Mutating a nanobody against a phage head closure protein

The target is a phage head closure protein from Sphingomonas.

Target sequence: MKRGKGLSSRLNNEIEIVRKVETDTGTGGSTESWQVLAKVPAEVICLSGREVLTEKVLQGIRVYRITIRHRTDVSEECQVRYGDEDLNIRAALDPKGQREETVILADTDGALPTR

Starting nanobody, numbered sequentially along its chain: QVQLVESGGGLVQAGDSLRLSCAASGRTSNILAMAWFRQAPGKEREFVAAIFMFINRTYYADSVRGRFTISKDNAKNTVNLRMNSLKSEDTAIYYCAADDVTGSPDTYDENDYDYWGQGTQVTVSS

This is the structural model for those sequences.
């Protein structure tokens, strides 16, 4: 009997992956906006949830582990949108080296509004 | 596939400070978090502190908060525990542990850590 689920059955949520784009204003400056790279199925697990339960004081930072199908265009310069939350990407890893999945470690700390 | 080695334990007096180090070797690129646990004679092993390797986030047991500081040195693949204001109740074997990025998300539960060191003895005399 297998204890884990395959990747497809674990991807029960959805995220957007966004990157910053600078647009020249034509007046000597630039503006920043966010381009959607992808809207993908994901496994989203909150790593800081137990910390919240054991702390009565406000916790300001939520930490997530996000698993998606493998891709190479996700980096620390991107952000994730998950529901109403904007998340900074801290790492994007191929943990098995098999190009099957990408594991994103992300949090709310210092994330820029992307909408 | 990850080996952990603790160092820095010893005998000190109450009120002293001590610094433990844990060096990780092997396939360290997938380590999600590293932690310190401790086990006093006749007691269950208990959580002390943890740090995420990719995110600037640390966790402490209530009994050590404010006295102990966990930190990391990515260049050396080491995690340190600076223990200040030591008390006799801090006497224990201190274990380094590591959790794989594909493993459990719970940093407080010893059962969620995949790799363990041999332990280093800290003894605090009054």
């Amino acid at each position: 009997m297998k204890r884990g689920k395959g990747l497809s059955s674990r991807l029960n949520n959805e995220i957007e992956i966004v990157r910053k784009v600078e647009t020249d204003t034509g007046t000597g400056g630039s503006t920043e906006s966010w381009q959607v790279l992808a809207k993908v199925p994901a496994e989203v697990i909150c790593l800081s949830g137990r910390e919240v339960l054991t702390e009565k004081v406000l916790q300001g930072i939520r930490v997530y582990r996000i698993t998606i199908r493998h891709r190479t265009d996700v980096s620390e310069e991107c952000q994730v949108r998950y529901g109403d939350e904007d998340l900074n990407i801290r790492a994007a890893l191929d943990p098995k080296g098999q190009r099957e999945e990408t594991v994103i470690l992300a949090d709310t700390d210092g994330a820029l509004p992307t909408r | 596939q990850v080996q952990l080695v603790e160092s820095g334990g010893g005998l000190v007096q109450a009120g002293d400070s001590l610094r433990l180090s844990c060096a990780a070797s092997g396939r360290t690129s997938n380590i999600l978090a590293m932690a310190w646990f401790r086990q006093a004679p006749g007691k269950e092993r208990e959580f002390v502190a943890a740090i995420f390797m990719f995110i600037n986030r640390t966790y402490y047991a209530d009994s050590v908060r404010g006295r102990f500081t966990i930190s990391k040195d990515n260049a050396k693949n080491t995690v340190n525990l600076r223990m200040n204001s030591l008390k006799s109740e801090d006497t224990a074997i201190y274990y380094c542990a590591a959790d794989d990025v594909t493993g459990s998300p719970d940093t407080y539960d010893e059962n969620d850590y995949d790799y363990w060191g041999q332990g280093t003895q800290v003894t605090v005399s009054s």

Every verdict on binding comes from a predicted interface, so structures and outcomes alike are computed, not measured.

The first candidate carries Asp99Leu in the binder's CDR3, where the aspartate makes no lasting contact with the target. It ranks better and becomes the working design. The leucine makes no lasting contact either, and binder Phe52 leaves target Val63, so the contacts do not explain the gain. An indirect effect on the loop's shape is possible.

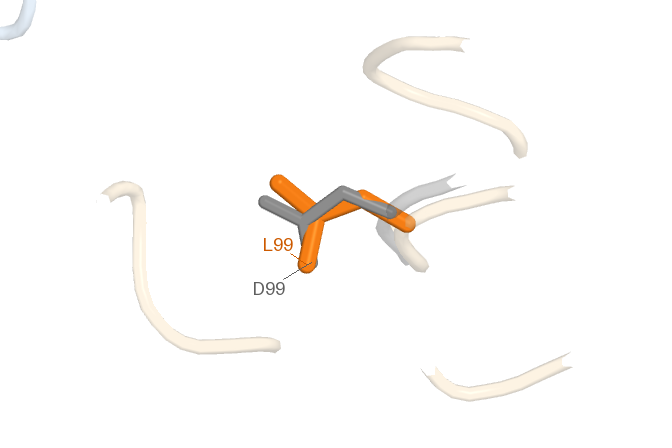
Asp99Leu, with the old side chain gray and the new one orange; target residues, blue in close-ups, are too distant to be drawn here. Each close-up shows one of several predicted models, with close polar atoms joined by dashes; the text goes by what most predictions agree on, which may be fewer bonds.

The next candidate is Phe54Trp/Tyr108Asp. Phe54 in CDR2 rests on a nonpolar strand surface formed by target Ala91, Leu93 and Leu105, while Tyr108 in CDR3 lies against target Arg50. Predicted binding is weaker. The tryptophan keeps Ala91 and Leu105 but loses Leu93, and the aspartate finds no steady partner. The larger ring may fit poorly, though either mutation could be responsible.

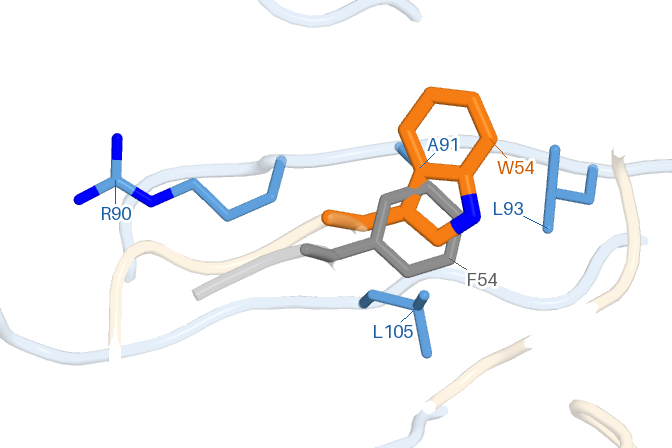
Phe54Trp beside target Arg90, Ala91, Leu93 and Leu105.

Thr102Asp puts a charge on a CDR3 residue that touches target Pro95. The ranking is about the same. The aspartate keeps that contact and binder Val101 also reaches the proline, but the new carboxylate sits near target Glu101, where repulsion may offset any benefit.

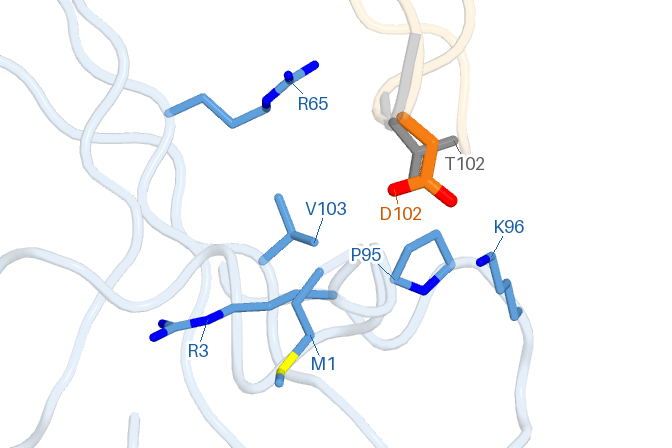
Thr102Asp with target residues including Arg3, Arg65, Pro95 and Lys96.

Phe52Tyr/Asp112Glu alters a CDR2 ring lying against target Leu47 and a CDR3 aspartate that forms a salt bridge with target Lys2. Predicted affinity hardly moves. The tyrosine preserves the packing and adds a hydrogen bond to the Leu47 backbone, whereas the longer glutamate loses the salt bridge. The two effects may cancel, or both may be small.

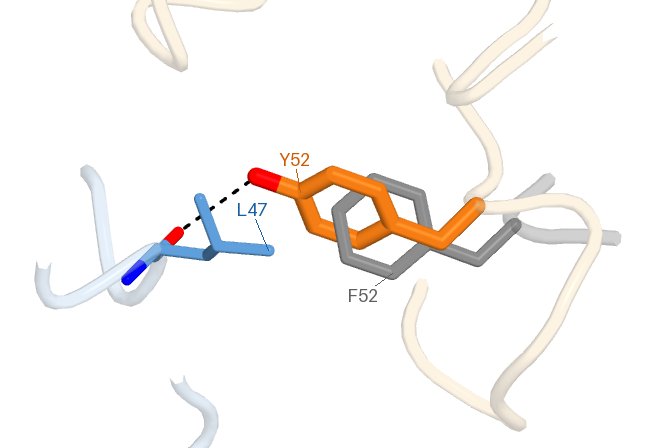
Phe52Tyr next to target Leu47.

In Ile55Ser/Val101Phe, two branched side chains are replaced. Ile55 in CDR2 contacts target Val63, and Val101 in CDR3 sits on target Leu93 and Leu105 while its backbone hydrogen-bonds to target Arg65. This candidate ranks far worse. The binder can no longer be placed reliably, so new contacts cannot be described. Serine may remove useful nonpolar surface and phenylalanine may crowd the valine's site, but their shares cannot be separated.

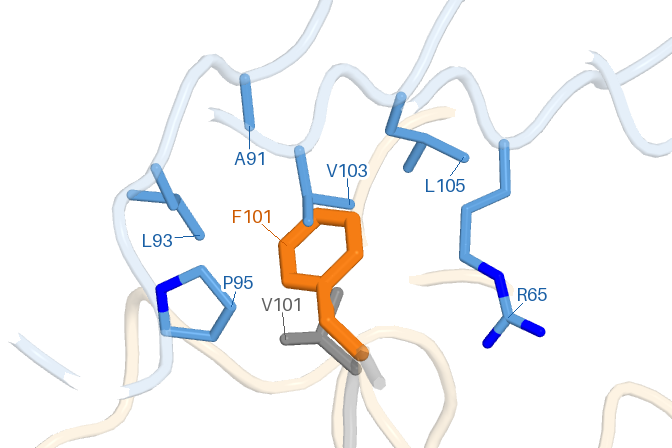
Val101Phe among target Arg65, Ala91, Leu93, Pro95, Val103 and Leu105.

Arg57Leu removes a CDR2 arginine that lies against target Glu51 and pairs with its charge. The candidate is predicted to bind about as well as the working design. The binder shifts, bringing the leucine to target Lys56 and Val63 and binder Tyr59 to target Thr54. This new packing plausibly compensates for the lost salt bridge.

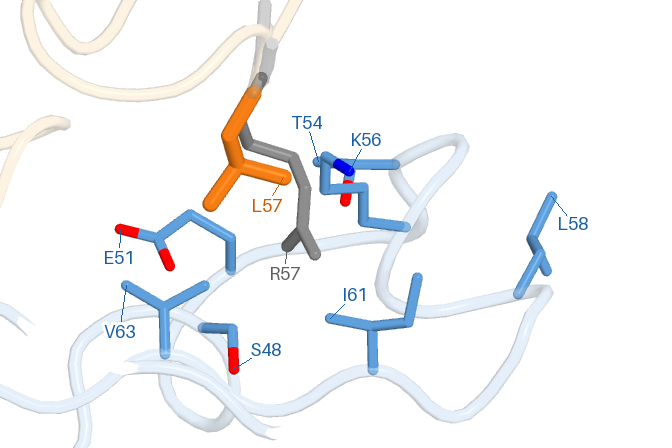
Arg57Leu with target residues including Glu51, Thr54, Lys56 and Val63.

Asp109Gln neutralizes a CDR3 residue that has no regular partner on the target. Predicted binding is essentially unchanged. The glutamine is equally unengaged, which suggests that the charge here matters little.

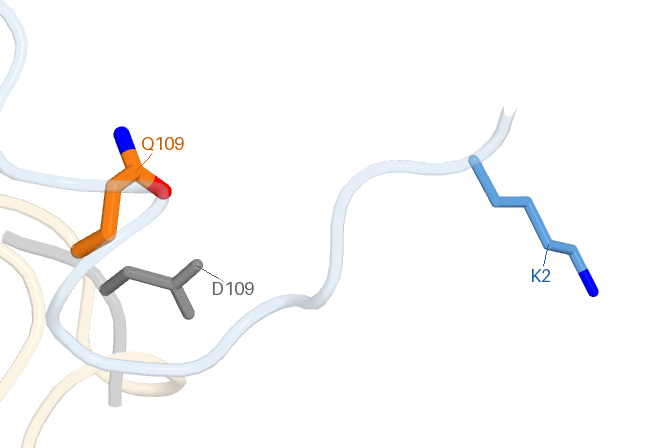
Asp109Gln and target Lys2.

Tyr59Gly strips away a CDR2 ring that leans on target Glu51. The candidate ranks level with the working design. In a shifted pose, the glycine only grazes target Val52 and Leu53, binder Arg57 loses its salt bridge to Glu51, and binder Tyr108 gains contact with Val52. Neither the ring nor that bridge appears essential.

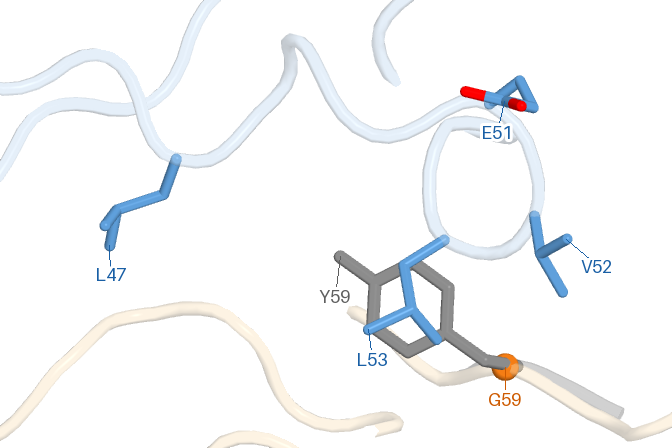
Tyr59Gly near target Leu47, Glu51, Val52 and Leu53.

Arg57Pro/Asp106Tyr replaces the binder's half of two salt bridges, one from CDR2 to target Glu51 and one from CDR3 to target Arg50. Predicted affinity falls. The binder repositions, with the proline against target Val63, the tyrosine lacking a steady contact, and binder Ile55 replacing Val101 on target Leu105. Since leucine is tolerated at position 57, the likelier causes are proline's backbone constraint or the loss of the Arg50 pairing.

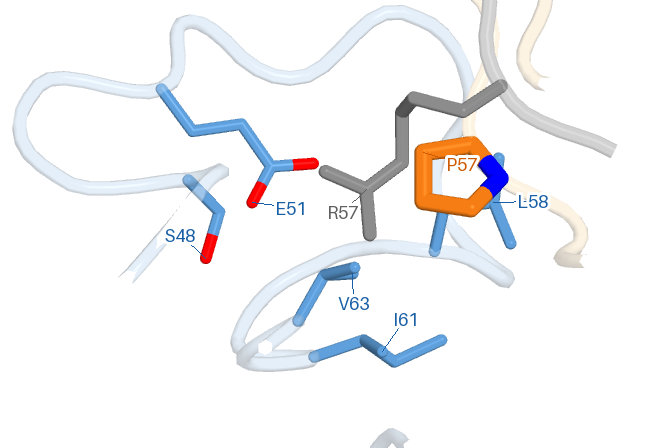
Arg57Pro with target Ser48, Glu51, Leu58, Ile61 and Val63.

Leu32Val/Asp109Tyr shortens a CDR1 leucine that spans target Leu47 and Leu105 and puts a ring at the unengaged CDR3 position. There is no clear change in rank. The pose moves and the valine reaches only Leu105, while Tyr109 takes over from binder Tyr108 on target Arg50. Contacts seem to be redistributed without net benefit.

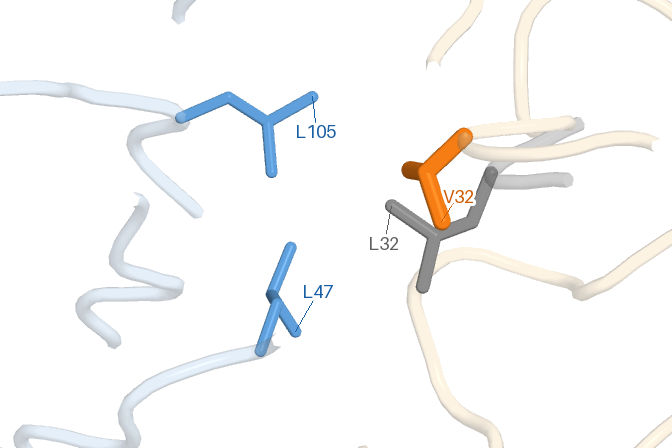
Leu32Val beside target Leu47 and Leu105.

Phe54Thr places a small polar residue where the CDR2 ring covers target Ala91, Leu93 and Leu105. The candidate is predicted to bind worse. Threonine retains only Leu105, so the cost probably comes from leaving part of this hydrophobic patch uncovered.

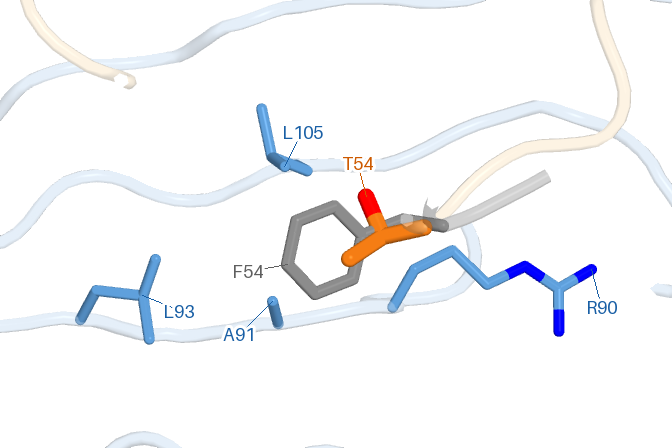
Phe54Thr with target Arg90, Ala91, Leu93 and Leu105.

Asp112Lys reverses the CDR3 charge that pairs with target Lys2. Predicted affinity holds steady. The lysine has no stable contact, and binder Pro105 replaces Tyr108 against target Arg50. Both substitutions at position 112 lose the Lys2 bridge without evident cost, suggesting that this pairing near the target's terminus contributes little.

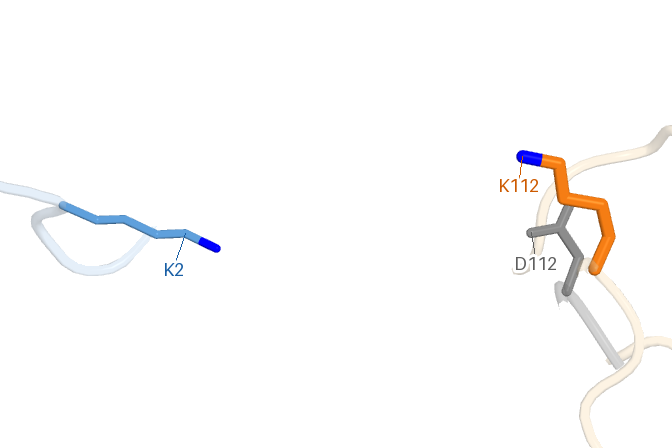
Asp112Lys and target Lys2.

Asn30Asp/Phe52Leu is made on a working design that still carries only Asp99Leu. Asn30 in CDR1 touches target Pro95 and hydrogen-bonds to its backbone, and Phe52 in CDR2 meets target Leu47. Predicted binding is stronger, and both mutations are kept. Asp30 stays on Pro95 but now bonds to the backbone of target Lys96, while Leu52 only brushes target Leu47 and Val63. Binder Arg27 gains contact with Lys96, and binder Ile55 reaches target Leu105 and Ala106 as Val101 leaves Leu105. A carboxylate may suit the lysine-bearing loop, and the smaller leucine may let CDR2 settle differently, but neither mutation is tested alone.

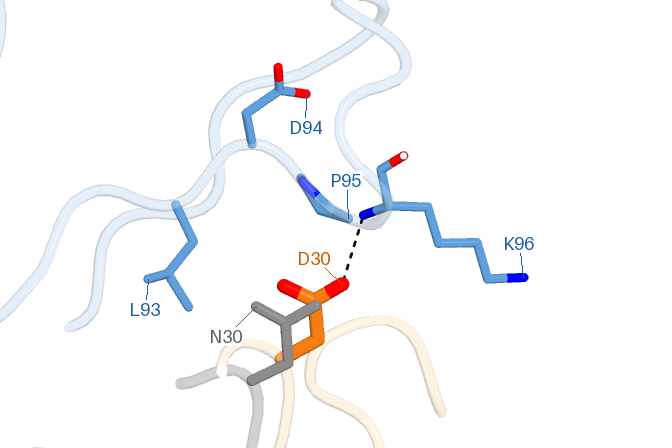
Asn30Asp alongside target Leu93, Asp94, Pro95 and Lys96.

Arg57Tyr changes the CDR2 arginine, which in this working design only skims target Ser48, Glu51, Ile61 and Val63. Predicted affinity rises, and the tyrosine is carried forward. It packs against target Ser48, Gln59, Ile61 and Val63 and hydrogen-bonds to the backbone of Gly49. Binder Leu52 also settles on target Leu47 as binder Pro105 leaves it. Tyrosine probably suits this partly polar site by combining a broad ring with a hydroxyl. Leucine and proline offer neither, although they were tried in an earlier background.

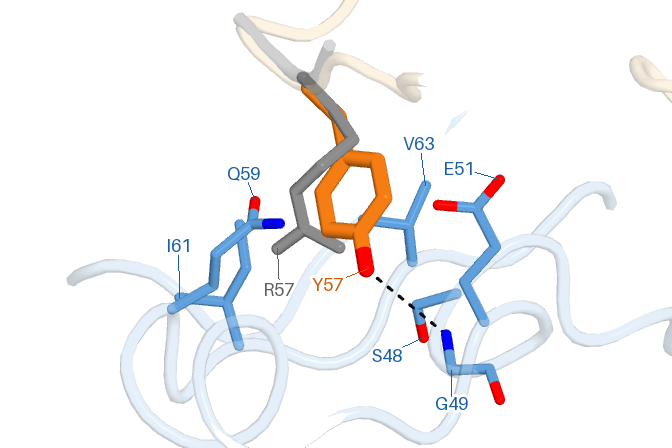
Arg57Tyr among target Ser48, Gly49, Glu51, Gln59, Ile61 and Val63.

Asp30Tyr exchanges the CDR1 aspartate that contacts target Pro95 and the Lys96 backbone. The ranking stays much the same, so Asp30 remains. The tyrosine covers target Leu93 and Pro95 and bonds to the Asp94 backbone, but binder Phe54 loses target Ala91 and Leu93. The gain in one loop may be paid for in another.

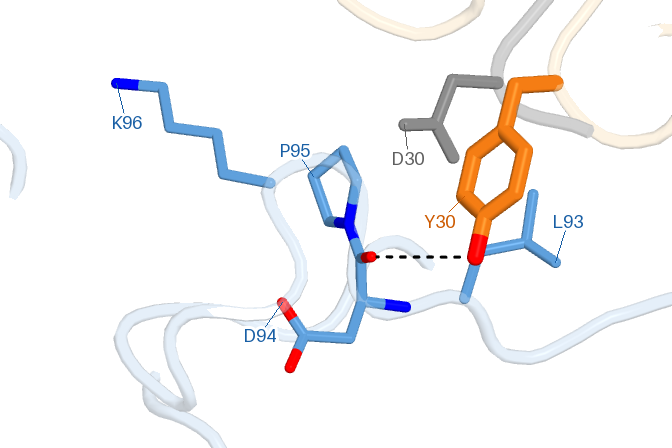
Asp30Tyr alongside target Leu93, Asp94, Pro95 and Lys96.

Phe54Met substitutes a flexible nonpolar chain for the CDR2 ring on target Ala91, Leu93 and Leu105. Predicted binding is far weaker. Methionine touches the same residues, but the pose shifts: binder Leu52 loses target Leu47, binder Ile55 loses target Val63 and Leu105, and binder Tyr57 picks up target Asp107. Hydrophobicity alone seems insufficient, and the rigid phenyl ring may help position the surrounding loop.

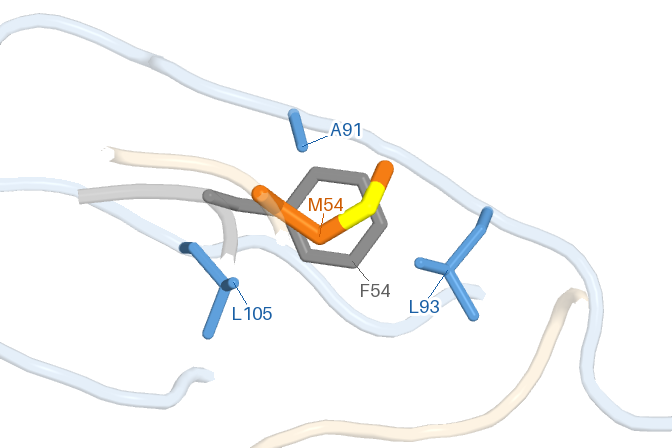
Phe54Met beside target Ala91, Leu93 and Leu105.

Val101Ala trims the CDR3 valine, which now nestles against target Leu93, Pro95 and Val103 with its backbone bonded to target Arg65. The candidate ranks far worse. Alanine makes only glancing contact with these residues, and binder Leu52 and Ile55 lose packing too. New contacts from binder Asp30, Tyr57 and Tyr59 evidently do not compensate, which suggests that the valine's bulk anchors more than its own loop.

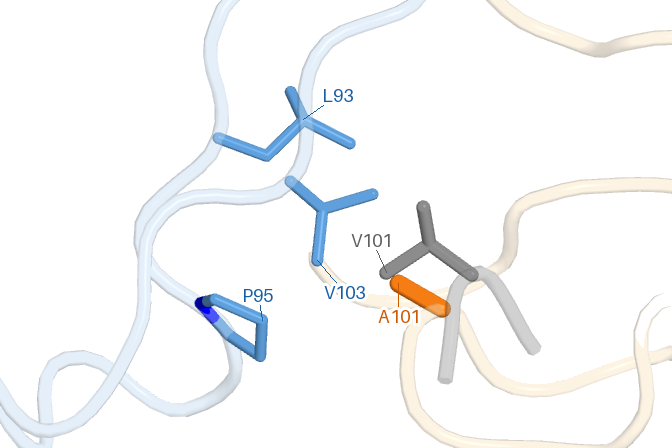
Val101Ala with target Leu93, Pro95 and Val103.

The best design overall is Asn30Asp/Phe52Leu/Arg57Tyr/Asp99Leu. It ranks far better than the starting nanobody, and its interface is predicted with confidence.

Final sequence: QVQLVESGGGLVQAGDSLRLSCAASGRTSDILAMAWFRQAPGKEREFVAAILMFINYTYYADSVRGRFTISKDNAKNTVNLRMNSLKSEDTAIYYCAALDVTGSPDTYDENDYDYWGQGTQVTVSS

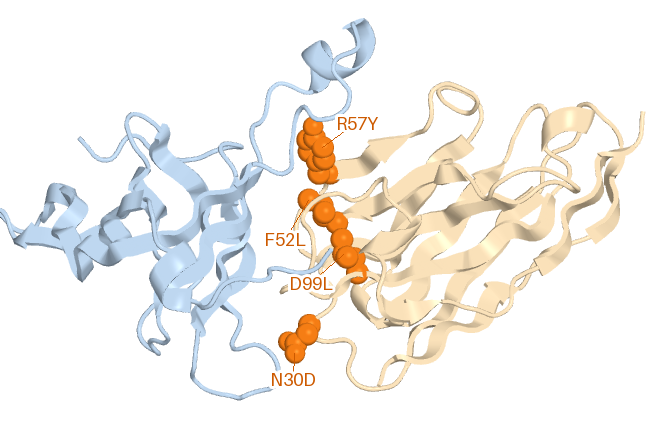
The whole final complex, with the target pale blue, the binder pale orange and the side chains that differ from the start as orange spheres.

The predictions favor a binder that covers the target's nonpolar strand surface with closely fitted side chains. The clearest preferences are phenylalanine at binder position 54, over target Ala91, Leu93 and Leu105, and valine at 101, against target Leu93, Pro95 and Val103 with a backbone hydrogen bond to target Arg65. Binder Ile55 extends this packing, and tyrosine is favored at 57, where it can both cover target Ile61 and Val63 and bond to the neighboring loop. Binder Asp30 and Leu52 are favored as a pair, and leucine at 99 helps without a steady contact of its own.

The predictions disfavor smaller or more flexible residues at 54 and a smaller one at 101. Larger rings at either site, serine at 55, proline at 57 and loss of binder Asp106 or Tyr108 beside target Arg50 also deserve caution, though each appears only in a double mutant. The salt bridges from binder positions 57 and 112 look dispensable, so well-fitted packing supported by backbone hydrogen bonds is the better guide to predicted binding on this target.